Interface edits in a minibinder against a Motiliproteus DUF465 domain-containing protein

Target sequence (possibly one domain of the protein): MKTKKLLSKIRAFFDSDLRDVQRQTDSLREVLDKLKKKETVLKSRLENEHDPKARKKLEKKISLVHSQRKKGLDLLKSLHLSDSPERE

Starting binder sequence (93 residues): EEEEEESEELEELKEEKKELFEEFKEKEDEAEKLLKKISKADGGVRRELEKALKKTLKSIKKILKKLIKVIKKLKKKYRAFMREVKRDAKKSQ

The two are predicted to dock like this:
């Protein structure tokens, strides 16, 4: 096999894996957006909730969603393709 | 503590990915330059350039093997996160 053809195959293989990672990054962004909206709704419910037991349950849900958002944002930074930061 | 350890692992994977990708880009650029020189060379000069290209291609294969391992680890963490979010969404309903 010619060396030029081998380099082209290696490059195409790597680009395919990068495209898969980019799709996963897009899916992760969608989930994080949904978690942001869920946290906003839960905070609004907490503002209108006066029963101490129900307030405590809402506070636990808000804490869980917030923790998930932080984990997801850290993962997003790790999945992000380095090509984008290099353009800065 | 467990969340902090996982965050540190993600940062290590991110840095390793960045370093390997930069090394890959350098070797890819080197290989492209060698291919141009080979297309214009004959005889012994061409053979020496082809030897250098072979070495560069071997380096690229090694770098890609390492990158694939890093990507697999990141994909595993992605899947675990997505399962966690889906599972917890069921509980809050």
């Amino acid at each position: 096999m010619k060396t030029k053809k081998l380099l082209s195959k290696i490059r195409a293989f790597f680009d395919s894996d990068l495209r898969d990672v980019q799709r996963q990054t897009d899916s992760l962004r969608e989930v994080l957006d949904k978690l942001k909206k869920k946290e906003t709704v839960l905070k609004s419910r907490l503002e209108n909730e006066h029963d101490p037991k129900a307030r405590k349950k809402l506070e636990k849900k808000i804490s869980l969603v917030h923790s998930q958002r932080k984990k997801g944002l850290d993962l997003l930074k790790s999945l992000h393709l380095s090509d984008s930061p290099e353009r800065e | 503590e467990e969340e902090e350890e996982e965050s540190e692992e993600l940062e290590e994977l991110k840095e390793e990915k960045k370093e390997l990708f930069e090394e890959f880009k350098e070797k890819e650029d080197e290989a492209e330059k060698l291919l141009k020189k080979i297309s214009k060379a004959d005889g012994g000069v061409r053979r020496e350039l082809e030897k250098a290209l072979k070495k560069t291609l071997k380096s690229i294969k090694k770098i890609l093997k390492k990158l694939i391992k890093v990507i697999k680890k990141l994909k595993k963490k992605y899947r675990a996160f997505m399962r966690e979010v889906k599972r917890d969404a069921k509980k809050s309903q």

The binder's two helices initially covered a largely helical site. Target Leu7, Ile10, Phe13 and Phe14 formed one hydrophobic patch, and target Leu28, Val31, Leu35 and Leu75 another, with polar side chains alongside both. All structures and binding effects were computed, not measured. Each mutant was built on the running best, and its edits were carried forward only when predicted to improve it. Residues belong to the binder unless marked as the target's.

1. If tested, S7K/K90L was expected to come out ahead of the starting design. Ser7 had grazed target Asp74, whereas the longer, oppositely charged Lys7 lay against it. Leu90 reached target Lys34, Leu35 and Lys38, where Lys90 had made no lasting contact. Either edit could have helped, and both were kept.

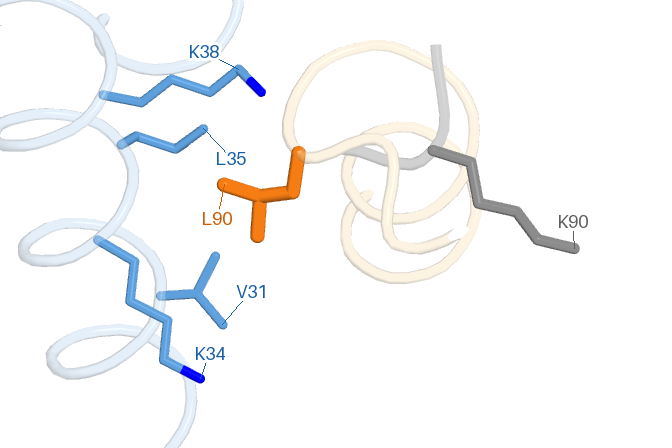
K90L beside target Val31, Lys34, Leu35 and Lys38 (blue), with the old side chain gray, the new one orange and the old binder overlaid on the new pose. Each close-up shows one of several predicted models, with close polar atoms joined by dashes; the text follows the consensus of the predictions, so the two can differ.

2. Once L10F/K17R/L53A/I71V was made, the predicted interaction was undermined. Lys17 had hydrogen-bonded to the backbone of target Ser78, Leu79 and His80; Arg17 retained only the bond to the serine. Phe10 lost a backbone hydrogen bond to that serine, and Ala53 fell short of target Thr3. These losses may have outweighed Val71's new packing against target Phe13 and Asp17.

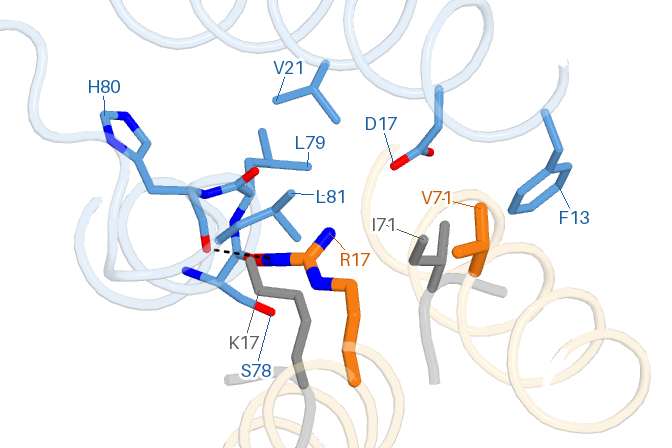
K17R and I71V with target Phe13, Asp17, Ser78, Leu79 and His80.

3. The E3D/E32D/K62R mutant seemed, as modelled, to bind about as strongly as the running best. Asp32 preserved the salt bridge to target Arg11, and position 62 stayed off the interface. The shorter Asp3 lost a hydrogen bond to target Ser67, apparently at little cost.

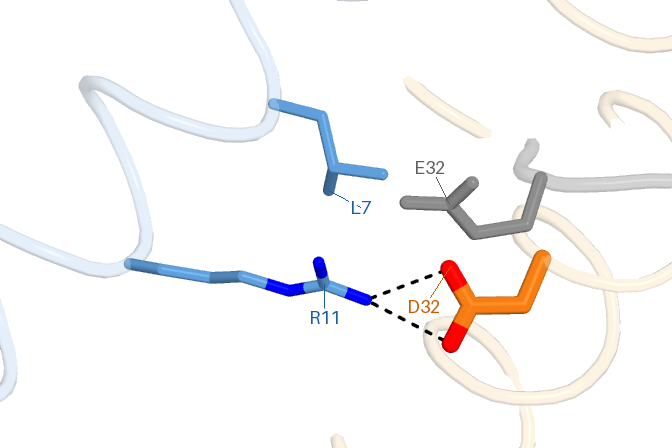
E32D with target Leu7 and Arg11.

4. E28A/F81T was predicted to come out behind the running best. Phe81 had nestled among target Leu28, Gln68, Lys71, Gly72 and Leu75; the small Thr81 reached only the last, probably leaving this pocket underfilled. Ala28 also gave up a salt bridge to target Arg11, so the cause was not isolated.

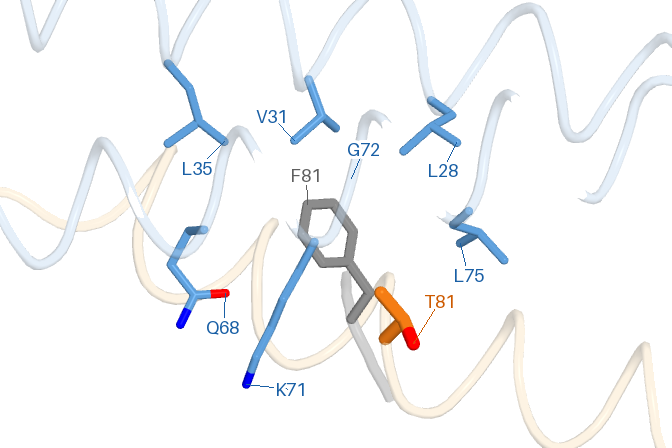
F81T with target Leu28, Gln68, Lys71, Gly72 and Leu75.

5. With L35N/I71L in place, the computed interaction was strengthened. Ile71 had only brushed target Phe14 and Val21, whereas Leu71 settled against the valine, perhaps because its branching suited that surface. Asn35 relinquished the contact with target Lys4. Both edits were kept.

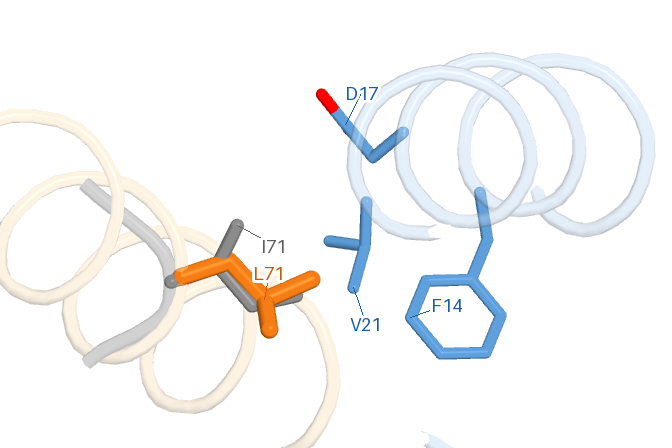
I71L with target Phe14, Asp17 and Val21.

6. The E3L/K7R/L64V/L74Y mutant was predicted to bind far less strongly than the running best. Leu3 lost the hydrogen bond to target Ser67, while Arg7 and Val64 kept their partners. Tyr74 added hydrogen bonds to target Ser78, but Phe21 parted from target Phe14 and Leu18. The bulky tyrosine may have disturbed the wider fit, although local contacts did not explain so large a decline.

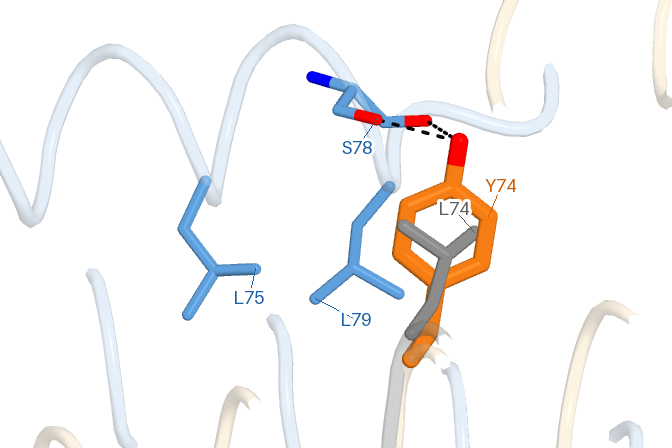
L74Y with target Leu75, Ser78 and Leu79.

7. If tested, K7V/L74I/E84D/D88S was expected to fall far behind the running best. Val7 scarcely reached target Asp74, and Asp84 lost the salt bridge to target Lys71, suggesting that both places suited long, charged side chains. Ile74 moved from target Ser78 to Leu79, and Ser88 exchanged packing against target Leu64 for a hydrogen bond to target Gln68.

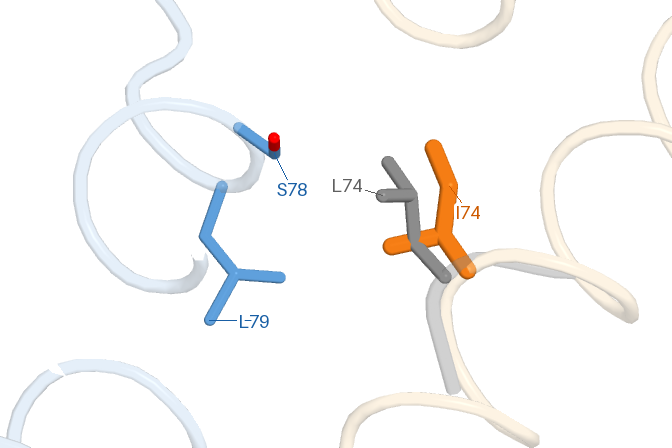
L74I with target Ser78 and Leu79.

8. After E28S/I68T, the predicted interaction was preserved at about the level of the running best. Ser28 lost the salt bridge to target Arg11, and position 68 remained marginal. The bridge may have been dispensable, or offset by a hydrogen bond gained between Glu84 and target Gln68.

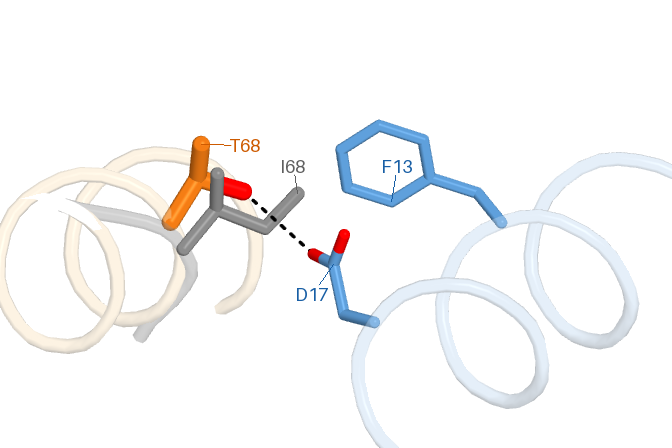
I68T with target Phe13 and Asp17.

9. The modelled L67F/F81D mutant seemed to bind far less strongly than the running best. Phe67 extended its contact from target Phe14 to Phe13 and Asp17, but Asp81 retained only target Leu75, and the binder shifted. A small carboxylate was probably a poor substitute for a ring in that largely nonpolar pocket.

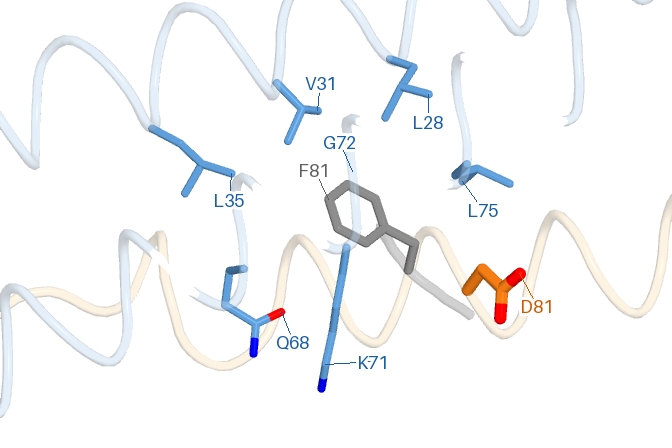
F81D with target Leu28, Gln68, Lys71, Gly72 and Leu75.

10. F24Q/L71E was expected to finish behind the running best. Leu71's hydrophobic contact with target Val21 gave way to a glutamate beside target Asp17, where like charges presumably repelled. Gln24 gained contact with target Phe14, but Lys17 lost hydrogen bonds to the backbone of target Ser78 and His80.

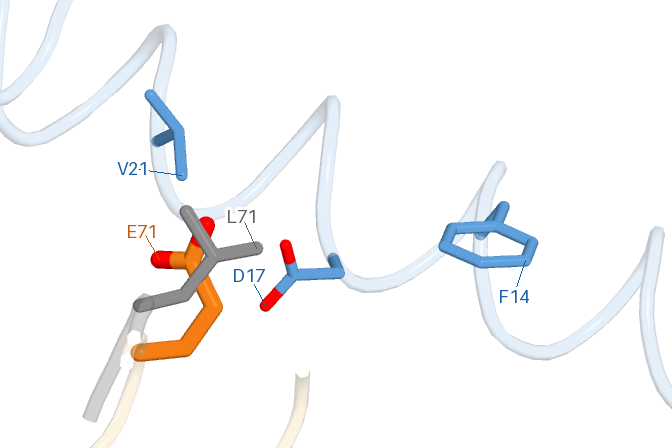
L71E with target Phe14, Asp17 and Val21.

11. Once K25Y/Y78F was made, the computed interaction was essentially preserved. Phe78 kept the tyrosine's contacts with target Gln24 and Leu79 and added target Ser27 and Leu28, suggesting that the hydroxyl was unnecessary. Tyr25 lost contact with target Pro85.

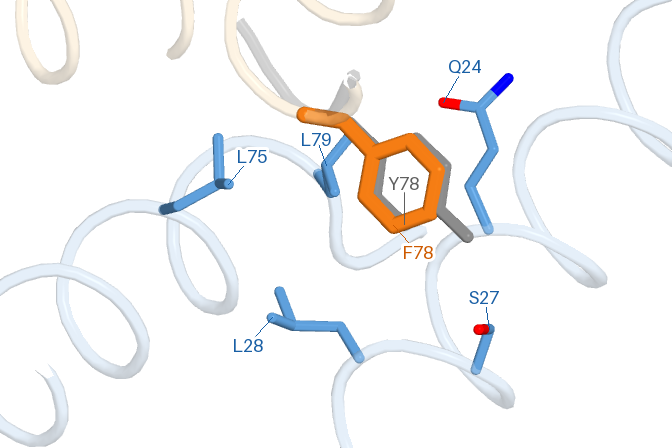
Y78F with target Gln24, Ser27, Leu28 and Leu79.

12. The K7V/L57K/L64P mutant was predicted to bind less strongly than the running best. Lys57 abandoned the leucine's packing against target Thr3 and Leu7, and Val7 only skimmed target Asp74. Pro64 exchanged target Ile10 for Phe13. Proline tends to distort helices, which may have contributed to an accompanying shift of the binder.

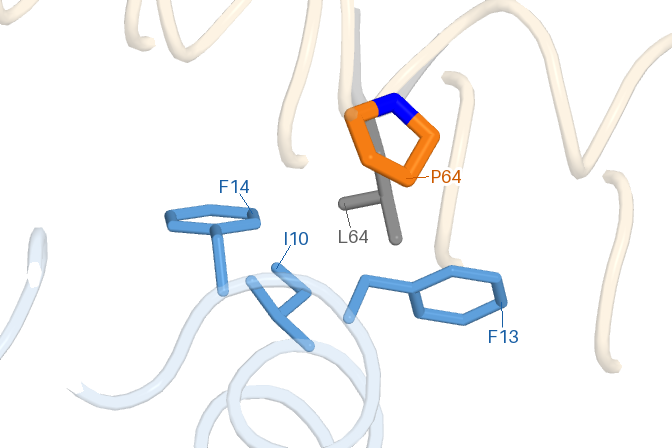
L64P with target Ile10, Phe13 and Phe14.

13. If tested, K25R/E28D/F81W/L90K was expected to trail the running best by a wide margin. Trp81 gained target Val31, Leu32 and Leu35 and hydrogen bonds to target Gln68, but lost target Leu75. Arg25 left target Pro85, Asp28 kept its salt bridge, and position 90 had no stable contact before or after. The richer contacts did not explain the outcome; tryptophan may have been too large.

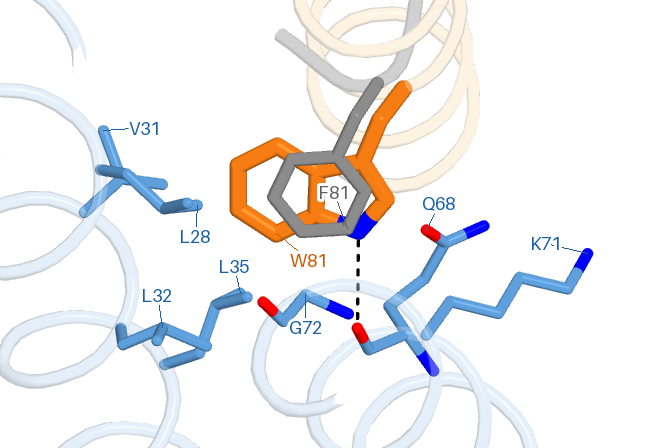
F81W with target Leu28, Val31, Leu32, Leu35 and Gln68.

14. With F81V/A89I in place, the predicted interaction was severely undermined. The binder could not be placed reliably, so its contacts were unknown. Valine plausibly failed to fill Phe81's pocket, although added bulk at position 89, previously just touching target Lys38, could have contributed.

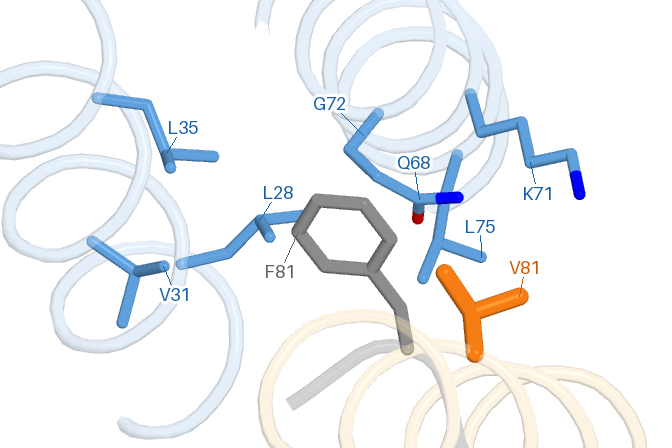
F81V with target Leu28, Gln68, Lys71, Gly72 and Leu75.

15. The K18I/E28S/D29A mutant seemed, as modelled, to bind more strongly than the running best. None of the new residues made a lasting contact, and Glu28's salt bridge was lost, so direct contacts offered no explanation. Packing rearranged elsewhere: Phe21 moved from target Phe14 to Phe13, and Phe24 gained target Ile10. All three edits were kept.

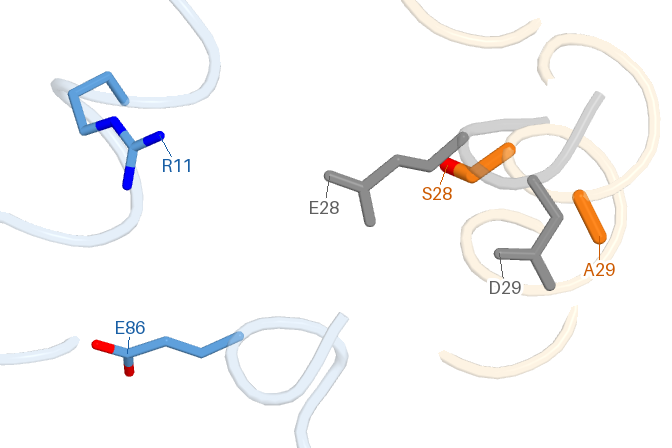
E28S and D29A with target Arg11 and Glu86.

16. K7R/L57I/L64D was predicted to come out behind the running best. Leu64 had rested against target Lys9, Ile10 and Phe13; Asp64 lost that packing and approached target Asp17, a likely source of repulsion. Arg7 retained target Asp74, and Ile57 exchanged target Met1 for Thr3.

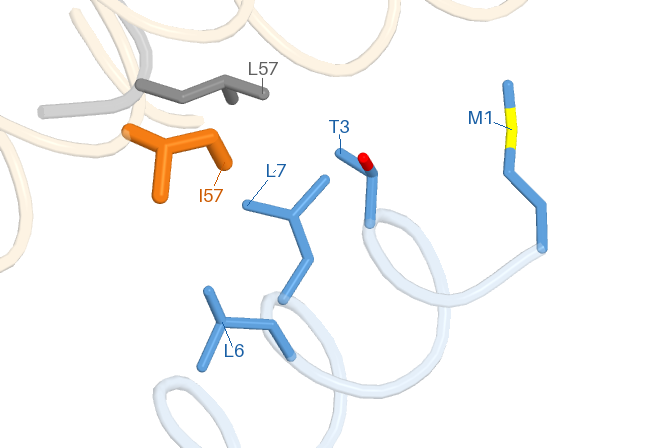
L57I with target Met1, Thr3, Leu6 and Leu7.

17. Once K14R/F21I/E32D/Y78F was made, the predicted interaction was strengthened. Arg14 added target Lys77, Ile21 traded target Phe13 and Leu81 for Phe14, Asp32 formed a salt bridge with target Arg11, and Phe78 added target Ser27 and Leu28. E32D and Y78F had appeared in neutral mutants, so the gain may have required the other edits or the changed background. All four were kept.

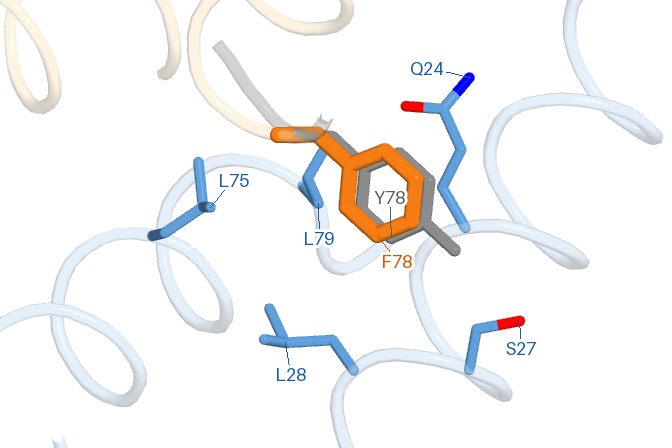
Y78F with target Gln24, Ser27 and Leu28.

18. The E11W/S28Y mutant was computed to bind about as strongly as the running best. Ser28 had hydrogen-bonded to target Arg11; Tyr28 instead lay against target Leu7 and Arg11 and bonded to the leucine's backbone. Asp32 lost its salt bridge, possibly cancelling any benefit, and Trp11 found no stable partner.

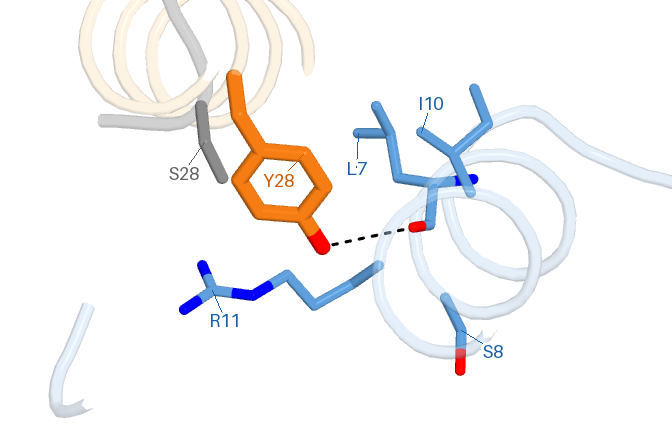
S28Y with target Leu7, Ser8, Ile10 and Arg11.

19. If tested, E11D/L57I/K75M was expected to come out far behind the running best. Met75 still touched target Gln24 but could not replace Lys75's salt bridge to target Asp20. Ile57 moved from target Leu7 to Leu6, and position 11 stayed peripheral. The lost charge pair and the altered packing were both plausible causes.

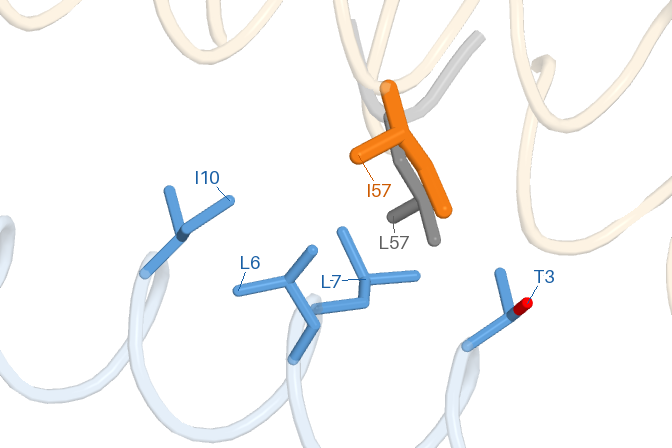
L57I with target Thr3, Leu6, Leu7 and Ile10.

The best design overall was mutant 17, predicted to be far better than the start. It carried S7K/K14R/K18I/F21I/E28S/D29A/E32D/L35N/I71L/Y78F/K90L, and its interface was modelled with confidence.

Final binder sequence: EEEEEEKEELEELREEKIELIEEFKEKSAEADKLNKKISKADGGVRRELEKALKKTLKSIKKILKKLIKVLKKLKKKFRAFMREVKRDALKSQ

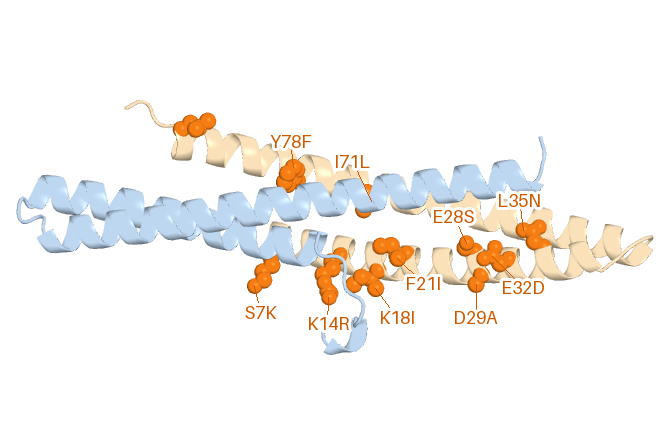
The final complex, with the target pale blue, the binder pale orange and side chains that differ from the start as orange spheres.

Because every mutant combined edits, preferences at single positions remained inferences. The predictions most consistently favored Phe81 in the pocket between target Leu28 and Leu75; mutants with smaller, charged or larger replacements all fared worse. They also favored leucines at positions 57, 64, 71 and 74, against target Leu7, Phe14, Val21 and Leu79 respectively, an aromatic ring at 78 and a hydrophobic side chain at 21.

Around this core, the predictions favored long, complementary charges: Lys7 beside target Asp74, Lys75 with target Asp20 and Glu84 with target Lys71. Leu10, Arg14 and Lys17 held the region around target Ser78, while positions 28 and 32, near target Arg11, tolerated more variety. The changes to avoid were acids at 64 or 71 near target Asp17, proline within the contacting helix, and replacement of the core leucines, even by isoleucine. Added bulk was not reliably favored, even where it produced more contacts.